# Fitting a nanobody to a helical face of a sugar transporter subunit

The site on the PTS lactose/cellobiose transporter subunit IIA of Clostridium innocuum posed a problem of mixed chemistry. Its helices displayed greasy methionine, leucine, isoleucine and valine side chains right beside acids and amides. A binder had to cover the former without stripping the latter of hydrogen-bonding partners.

Target sequence: MDDEIVECSMDMILNAGNARNACFQALEKMKDFSFCEAAELLEQAKQNILKSHQAHTGYMQKSIQQEQNEYCVLFAHAQDTLMTINTEINLTGYMMDIFRHYDERIRQLEAVIEKG

Starting nanobody (VHH) sequence: QVQLVESGGGLVQAGGSLRLSCTASGYISGIEFAAWYRQAPGKERELVAAIARSGIIVYADSVKGRFTISRDNTKNTVSLQMDSLKPEDTAVYYCNAVVYIIRENQYGKFWGQGTQVTVSS

Backbone model:
Amino acid sequence: MDDEIVECSMDMILNAGNARNACFQALEKMKDFSFCEAAELLEQAKQNILKSHQAHTGYMQKSIQQEQNEYCVLFAHAQDTLMTINTEINLTGYMMDIFRHYDERIRQLEAVIEKG
Amino acid sequence: QVQLVESGGGLVQAGGSLRLSCTASGYISGIEFAAWYRQAPGKERELVAAIARSGIIVYADSVKGRFTISRDNTKNTVSLQMDSLKPEDTAVYYCNAVVYIIRENQYGKFWGQGTQVTVSS
Repeated sequence: MDDEIVECSMDMILNAGNARNACFQALEKMKDFSFCEAAELLEQAKQNILKSHQAHTGYMQKSIQQEQNEYCVLFAHAQDTLMTINTEINLTGYMMDIFRHYDERIRQLEAVIEKG
Repeated sequence: QVQLVESGGGLVQAGGSLRLSCTASGYISGIEFAAWYRQAPGKERELVAAIARSGIIVYADSVKGRFTISRDNTKNTVSLQMDSLKPEDTAVYYCNAVVYIIRENQYGKFWGQGTQVTVSS
């Protein structure tokens, strides 16, 4: 077993995990209508997932240059984890846009009722 | 503060067994990924075994069938059962793990300080 593939897998999981954690925190802030804080946390999630992608790409480029084609179940697991969390982050971005727009509409309706 | 503490090392005769434990201490909520590495004097550190939270396990070829890695989520412990030990297994064994740090609300990667395993002929 190549030590580098396990270390890469560990780094991919670490950075993807921290990306997911920031993404979940952004979702919690959206529940409180704290969209500025949610946007900051989502940016942190994107930065962490980028680190995970960089570890993945770096290993893949090295593997190609050295003509190594070794299957590792642990690396496959790390890759699946990375891609799944990347999707969660992208969906959270769309959710933030949707919820912010709905919050604006609700505030407008509340303002009409108060004037009414 | 998070610390990884290895235990279970020692001196054993060839053919014997040892069980290493790596316990994550501090305010943590689990081990996401752990690996055992070893380093003999004058040699590079090498992977022995790794385990992910999902249950996926890998072993170095030199230890397959003799070593078993396992995890106890309730105790935040990763163990390495080493059977049929050989003199060439003599090394300092290090635990490396990714854990969730509750106080910082994020994952971190840590190394233990190592535990000596000596296998005599």

All structures and outcomes here were computed, with a model's prediction taking the place of an assay. Each mutant was made from the best design so far, the incumbent, and compared with it. Mutations always refer to the binder, and numbering runs sequentially along each chain, without an antibody scheme.

## The hydrophobic face and its polar rim

The first mutant combined F33W and Y107D. In the binder's CDR1, Phe33 lay against target Val6, Ser9, Met10, Ile13 and Leu74. In its CDR3, Tyr107 covered target Gly17 and Asn18, with a backbone hydrogen bond to the latter. Predicted affinity worsened sharply, and the complex could not be modelled reliably. Trading an aromatic cover for a charge may have been costly, but neither mutation was tested alone.

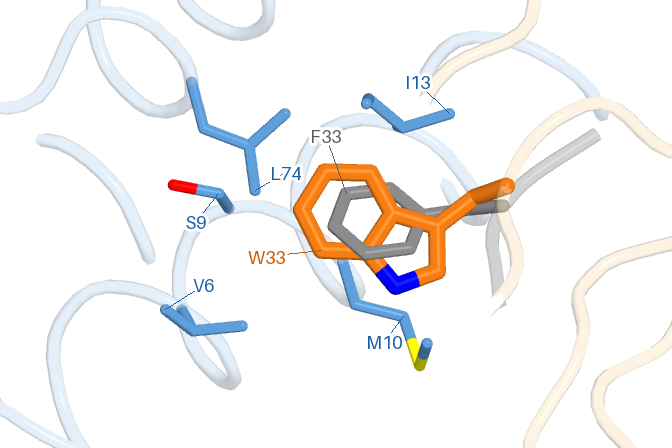
F33W beside target Val6, Met10, Ile13 and Leu74, with the old side chain gray, the new one orange and target residues blue. In every panel, a dashed line is a polar contact in that particular model; some don't hold up in repeat predictions, and the text doesn't count them.

Next came A35T, A50F, Y100D and Q106L. Binder Tyr100 hydrogen-bonded to target Asn21, while Ala35 grazed the target's Met10, Ala50 its Val6 and Leu74, and Gln106 its Asn18 and Asn21. This mutant was predicted to associate far less readily than the incumbent. No dependable binding mode emerged, so crowding at the former alanines and an unwelcome charge remained guesses.

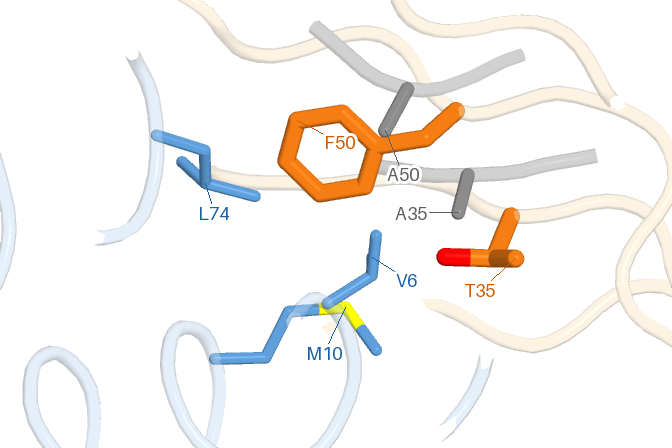
A50F and A35T near target Val6, Met10 and Leu74.

F33W returned with A52V, N105D and G108L. Beyond Phe33's broad footprint, binder Ala52 skimmed target Leu74 and His77, Asn105 hydrogen-bonded to target Asn21, and Gly108 brushed target Leu14. The computed result for binding was parity with the incumbent. Trp33 retained only target Val6 and Met10, Asp105 added a hydrogen bond to target Gln25, and binder Lys109 lost its salt bridge to target Asp11. Gains and losses may have cancelled. Tryptophan was tolerable here, casting suspicion on Y107D in the first mutant.

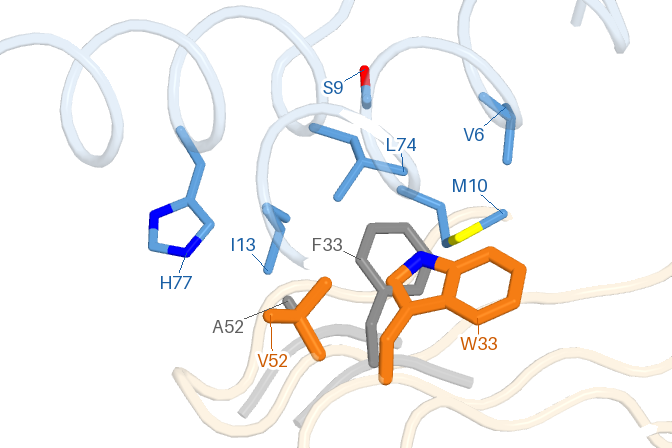
F33W and A52V with target Val6, Met10, Ile13, Leu74 and His77.

## CDR2 and the base of CDR3

I56L altered a CDR2 residue resting on target Val73, Leu74 and His77, while Y100F removed the hydroxyl from the tyrosine bonded to target Asn21. With both in place, predicted binding was stronger, and this mutant became the incumbent. Leu56 held target Val73 and His77, and Phe100 still lay against target Asn21. The hydrogen bond was apparently dispensable, though the contacts did not explain the gain.

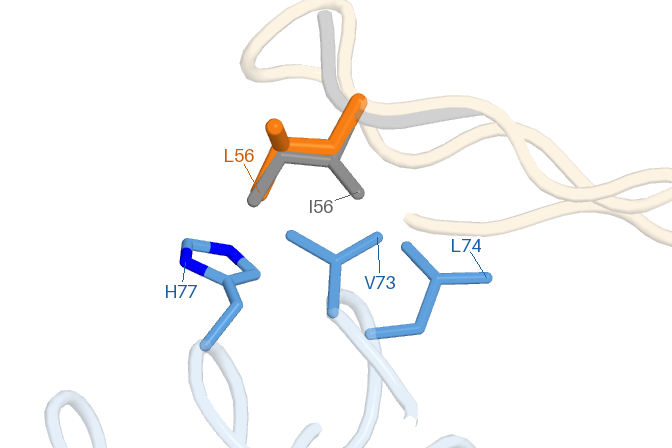
I56L beside target Val73, Leu74 and His77.

I28V and V98L followed. Binder Ile28 had no lasting contact with the target, whereas Val98 sat on target Met10 and Leu14. The mutant was expected to bind more tightly, and both mutations were carried forward. Val28 stayed out of contact, but Leu98 now reached target Ile13 as well. The longer side chain plausibly filled out this hydrophobic patch, although its effect was not isolated.

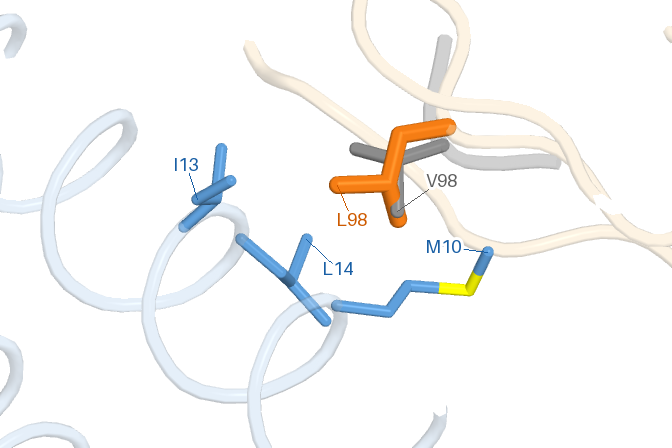
V98L with target Met10, Ile13 and Leu14.

L98A then shortened that leucine, alongside A52V at the fringe of target Leu74 and His77. The pair was predicted to leave the nanobody less able to bind. Val52 settled against target His77, but Ala98 only grazed target Leu14. Since A52V had appeared in a neutral mutant, lost hydrophobic coverage at position 98 seemed the likelier cause.

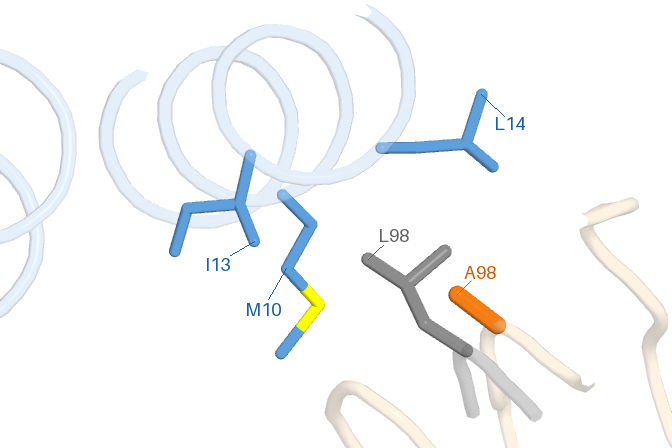
L98A with target Met10, Ile13 and Leu14.

## Around target Met10 and Asn18

A35D and A97G changed two binder alanines that lightly touched target Met10, with Ala35 also near target Val6. Modelled affinity worsened. The same faint contacts persisted and offered no explanation. A carboxylate beside nonpolar groups, or a backbone loosened by glycine, could have been responsible.

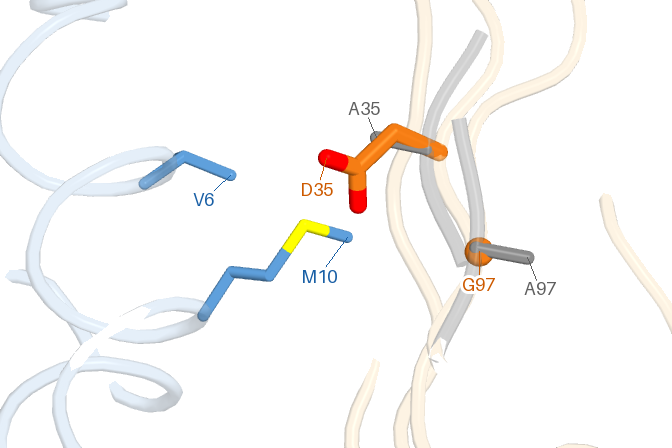
A35D and A97G near target Val6 and Met10.

Another mutant carried F33Y, A35I, N105S and Y107L. The original CDR1 pair faced the patch around target Met10, while binder Asn105 and Tyr107 made backbone hydrogen bonds to target Asn21 and Asn18, respectively. It was predicted to associate about as readily as the incumbent, which stayed. Tyr33 covered less of the target, Ile35 pressed on target Met10, Ser105 lost its bond and Leu107 kept its own. Elsewhere, binder Arg45 paired with target Asp3 as Leu47 let go of it, suggesting a redistribution without net benefit.

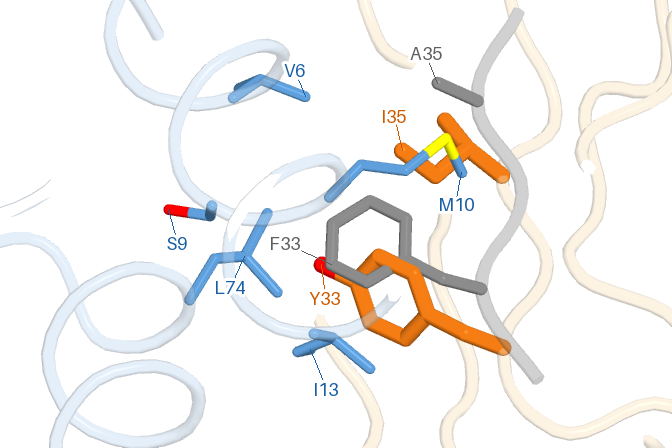
F33Y and A35I beside target Val6, Met10, Ile13 and Leu74.

N96D and K109N replaced two residues lying against target Met10, of which Lys109 also formed a salt bridge with target Asp11. The computed result for binding was a large loss, with no trustworthy arrangement of the chains. Adding a negative charge while removing a positive one probably suited this acidic helix poorly.

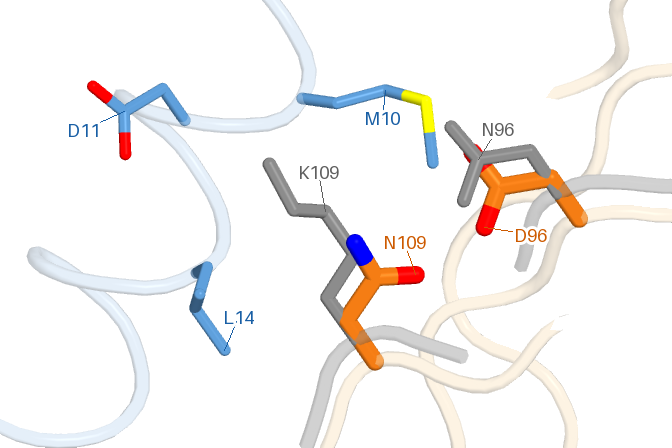
K109N and N96D with target Met10, Asp11 and Leu14.

R53N, G55I and I57T in CDR2 came with Y107W. Binder Arg53 and Gly55 made no persistent contact, Ile57 skimmed target Val73, and Tyr107 covered target Gly17 and Asn18. With these mutations in place, predicted binding was stronger, and all four passed into the incumbent. Trp107 preserved the tyrosine's contacts, including the backbone bond. Asn53 brushed target His77, Thr57 brushed target Val73 and Leu74, and Ile55 remained out of contact. A broad ring may suit the flat spot that glycine leaves on a helix, but the credit could not be assigned.

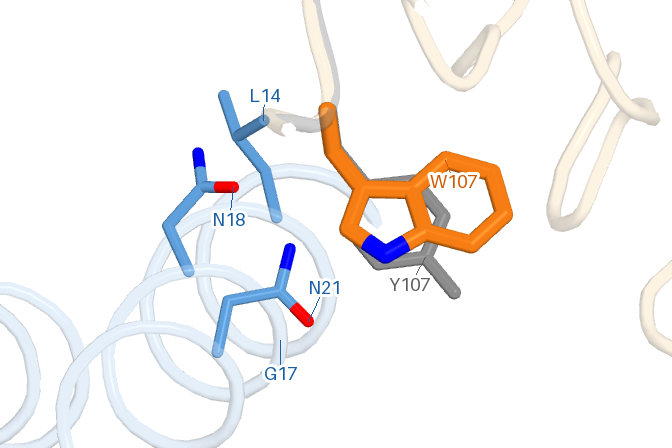
Y107W beside target Leu14, Gly17, Asn18 and Asn21.

## Along the target's first helix

Y59D and N96Y altered a tyrosine that grazed target Met1 and the asparagine resting on target Met10. This mutant was expected to bind less tightly than the incumbent. Tyr96 kept target Met10 and added packing and a hydrogen bond to target Glu7, while Asp59 lost contact and binder Leu47 lost its packing against target Asp3. The extra contacts evidently did not offset other costs, perhaps including the accommodation of a bulky ring.

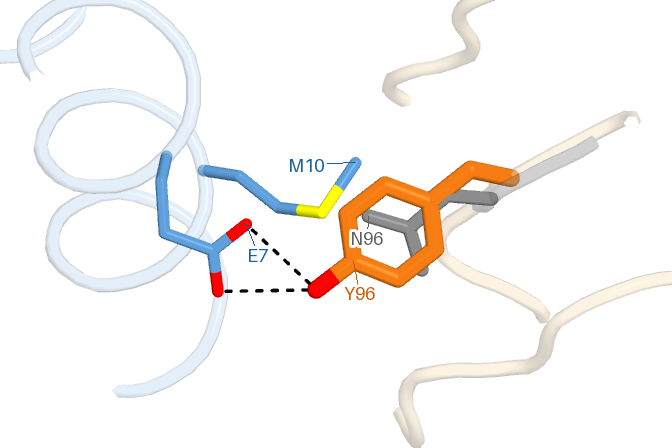
N96Y with target Glu7 and Met10.

F33L and G108Y changed the ring spanning target Val6, Ser9, Met10, Ile13 and Leu74, and the glycine near target Leu14. In the model, they left the nanobody less able to bind. Leu33 held only target Met10, and Tyr108 gained nothing for its size. Leucine probably lacked the breadth of the aromatic side chains tolerated at position 33.

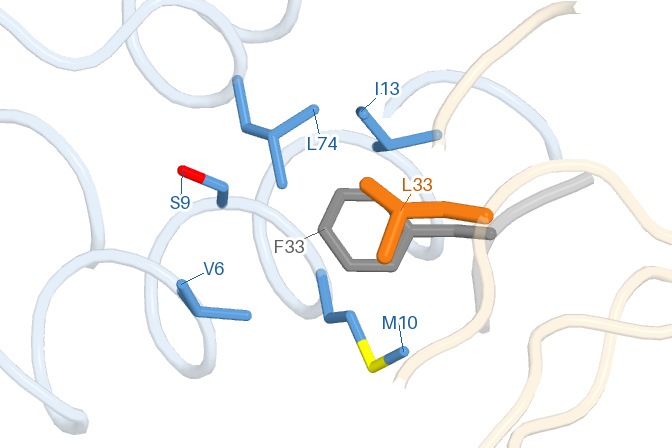
F33L beside target Val6, Ser9, Met10, Ile13 and Leu74.

A52S was paired with K109G. Binder Ala52 lightly touched target Leu74 and His77, while Lys109 lay along target Met10 and paired with target Asp11. Predicted affinity fell steeply. Ser52 hydrogen-bonded to target His77, but Gly109 merely skimmed target Leu14. An earlier mutant had lost the salt bridge without a net penalty, so lysine's hydrocarbon stem or overall charge may have mattered too.

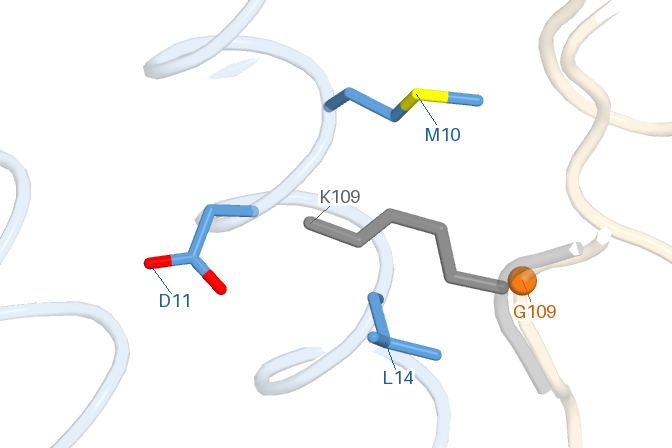
K109G with target Met10, Asp11 and Leu14.

A34Y and F100Q involved marginal contacts: binder Ala34 grazed target Met10, and Phe100 by now only brushed target Asn21. The mutant was predicted to associate much less readily. Gln100 stayed near that asparagine, Tyr34 made no stable contact, and binder Leu98 lost its packing on target Met10. A large side chain at position 34 may have disturbed the fold supporting the binding surface.

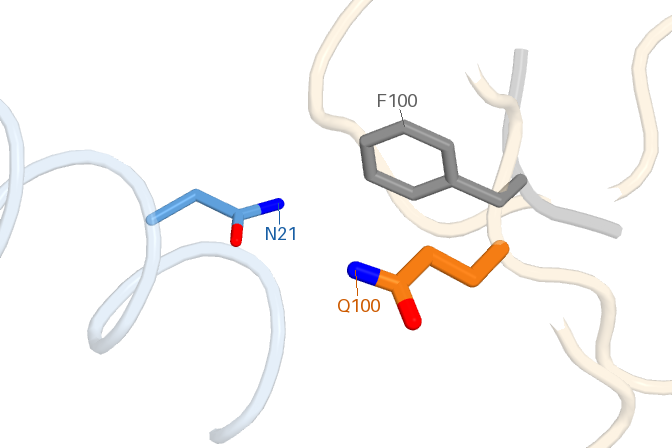
F100Q beside target Asn21.

## The nanobody strands facing Met10 and Leu74

A34S, I51D, N96T and L98Q came together. Binder Ala34 and Ile51 skimmed target Met10 and Leu74, respectively, while Asn96 rested on the target's Met10 and Leu98 on its Met10, Ile13 and Leu14. The computed result was a heavy loss in binding, and no reliable complex emerged. Polar replacements for isoleucine and leucine could have harmed the fold, the hydrophobic interface or both.

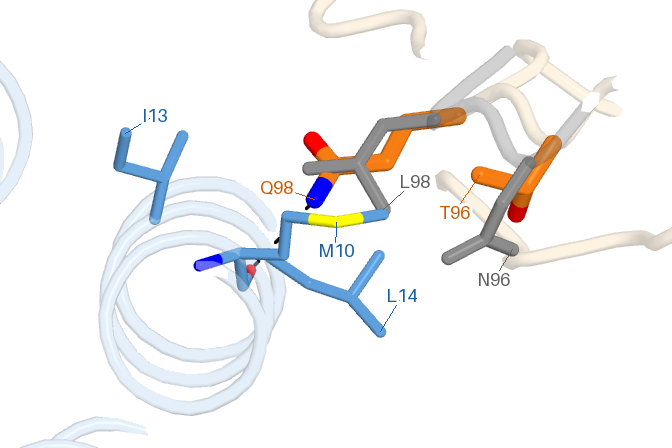
L98Q and N96T with target Met10, Ile13 and Leu14.

N96M and A97F changed neighbours that met target Met10, the asparagine closely and the alanine faintly. With both in place, modelled binding was far weaker. Met96 scarcely reached that methionine, and Phe97 made no lasting contact. Despite new contacts elsewhere, binder Phe33 lost target Ser9 and Ile13, and Lys109 lost its salt bridge, suggesting that the added bulk had shifted the interface.

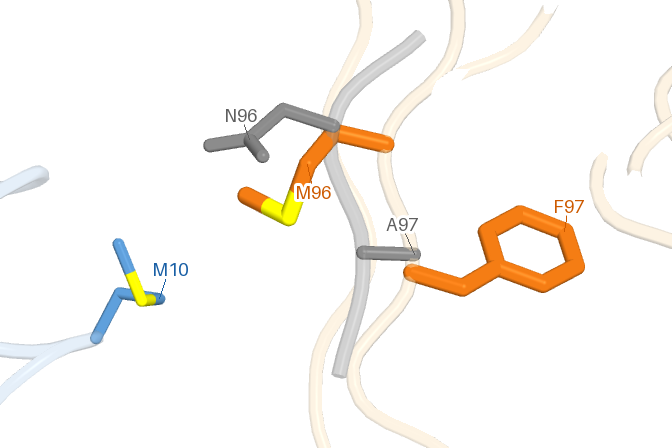
N96M and A97F near target Met10.

F33I, L56H, V58P and K109L spanned all three CDRs. Binder Phe33 and Lys109 shared target Met10, Leu56 held target Val73 and His77, and Val58 covered target Met1 and Leu74. The mutant was expected to bind far less tightly, and it could not be placed with confidence. Losing the ring and the lysine echoed earlier setbacks, while proline may have distorted the backbone.

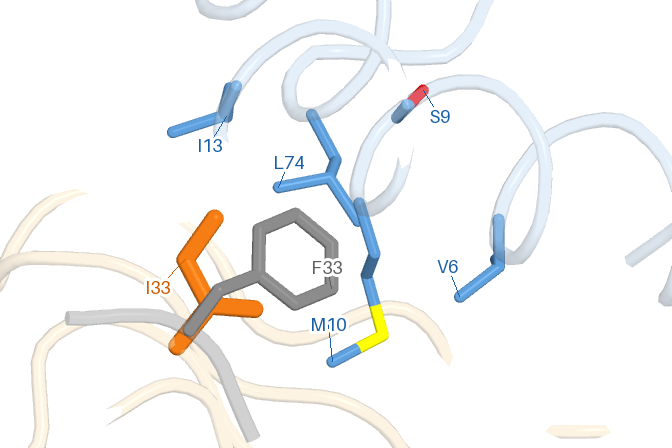
F33I beside target Val6, Ser9, Met10, Ile13 and Leu74.

T57E and N96V replaced a threonine brushing target Val73 and Leu74 and the asparagine against target Met10. They were predicted to leave the nanobody less able to bind. Glu57 lost contact, while Val96 still met target Met10. These small changes explained little, though a new acid near a nonpolar patch or the loss of the amide might have contributed.

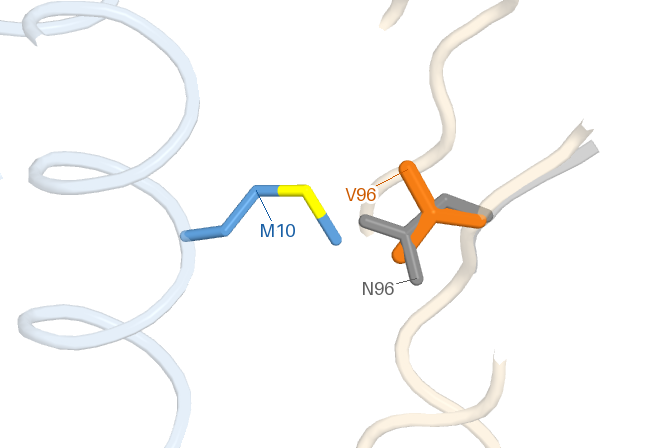
N96V beside target Met10.

## The whole interface

The best design carried I28V, R53N, G55I, I56L, I57T, V98L, Y100F and Y107W. Its predicted binding was far better than that of the starting nanobody, and its interface was modelled with confidence.

Final sequence: QVQLVESGGGLVQAGGSLRLSCTASGYVSGIEFAAWYRQAPGKERELVAAIANSILTVYADSVKGRFTISRDNTKNTVSLQMDSLKPEDTAVYYCNALVFIIRENQWGKFWGQGTQVTVSS

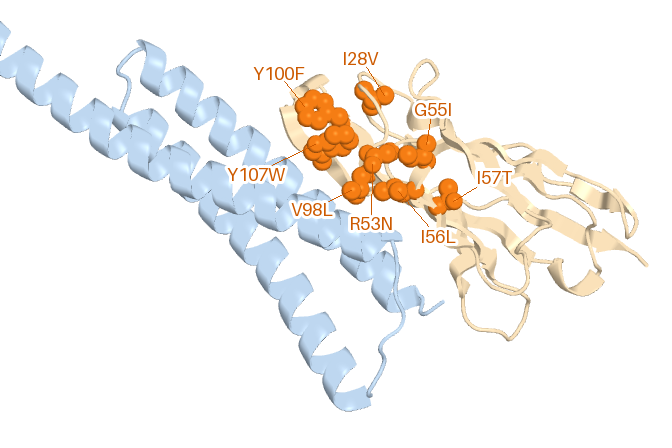
The final complex, with the target pale blue, the binder pale orange and side chains that differ from the start as orange spheres.

The predictions favored a hydrophobic cover over target Met10, Ile13 and Leu14, built from an aromatic ring at binder position 33 and leucine at 98. Beside it, they favored binder Lys109, offering a nonpolar stem to target Met10 and a charge to target Asp11. Compact Asn96 also stayed, as every mutant replacing it fared worse, though always with other mutations present.

At the edges, the favored design placed aliphatic Leu56 and Val58 around target Val73 and Leu74, and a broad ring at 107 over target Gly17 and Asn18. Backbone hydrogen bonds tied binder Leu47, Asn105 and Trp107 to target Asp3, Asn21 and Asn18, respectively.

The predictions argued against small or polar residues at binder position 98, aliphatic ones at 33, bulky rings at 34 and 97, and removal of Lys109. They also disfavored most mutants that brought new acids to this already acidic site. The one tolerated addition, binder Asp105, had target amides to bond with at the polar rim.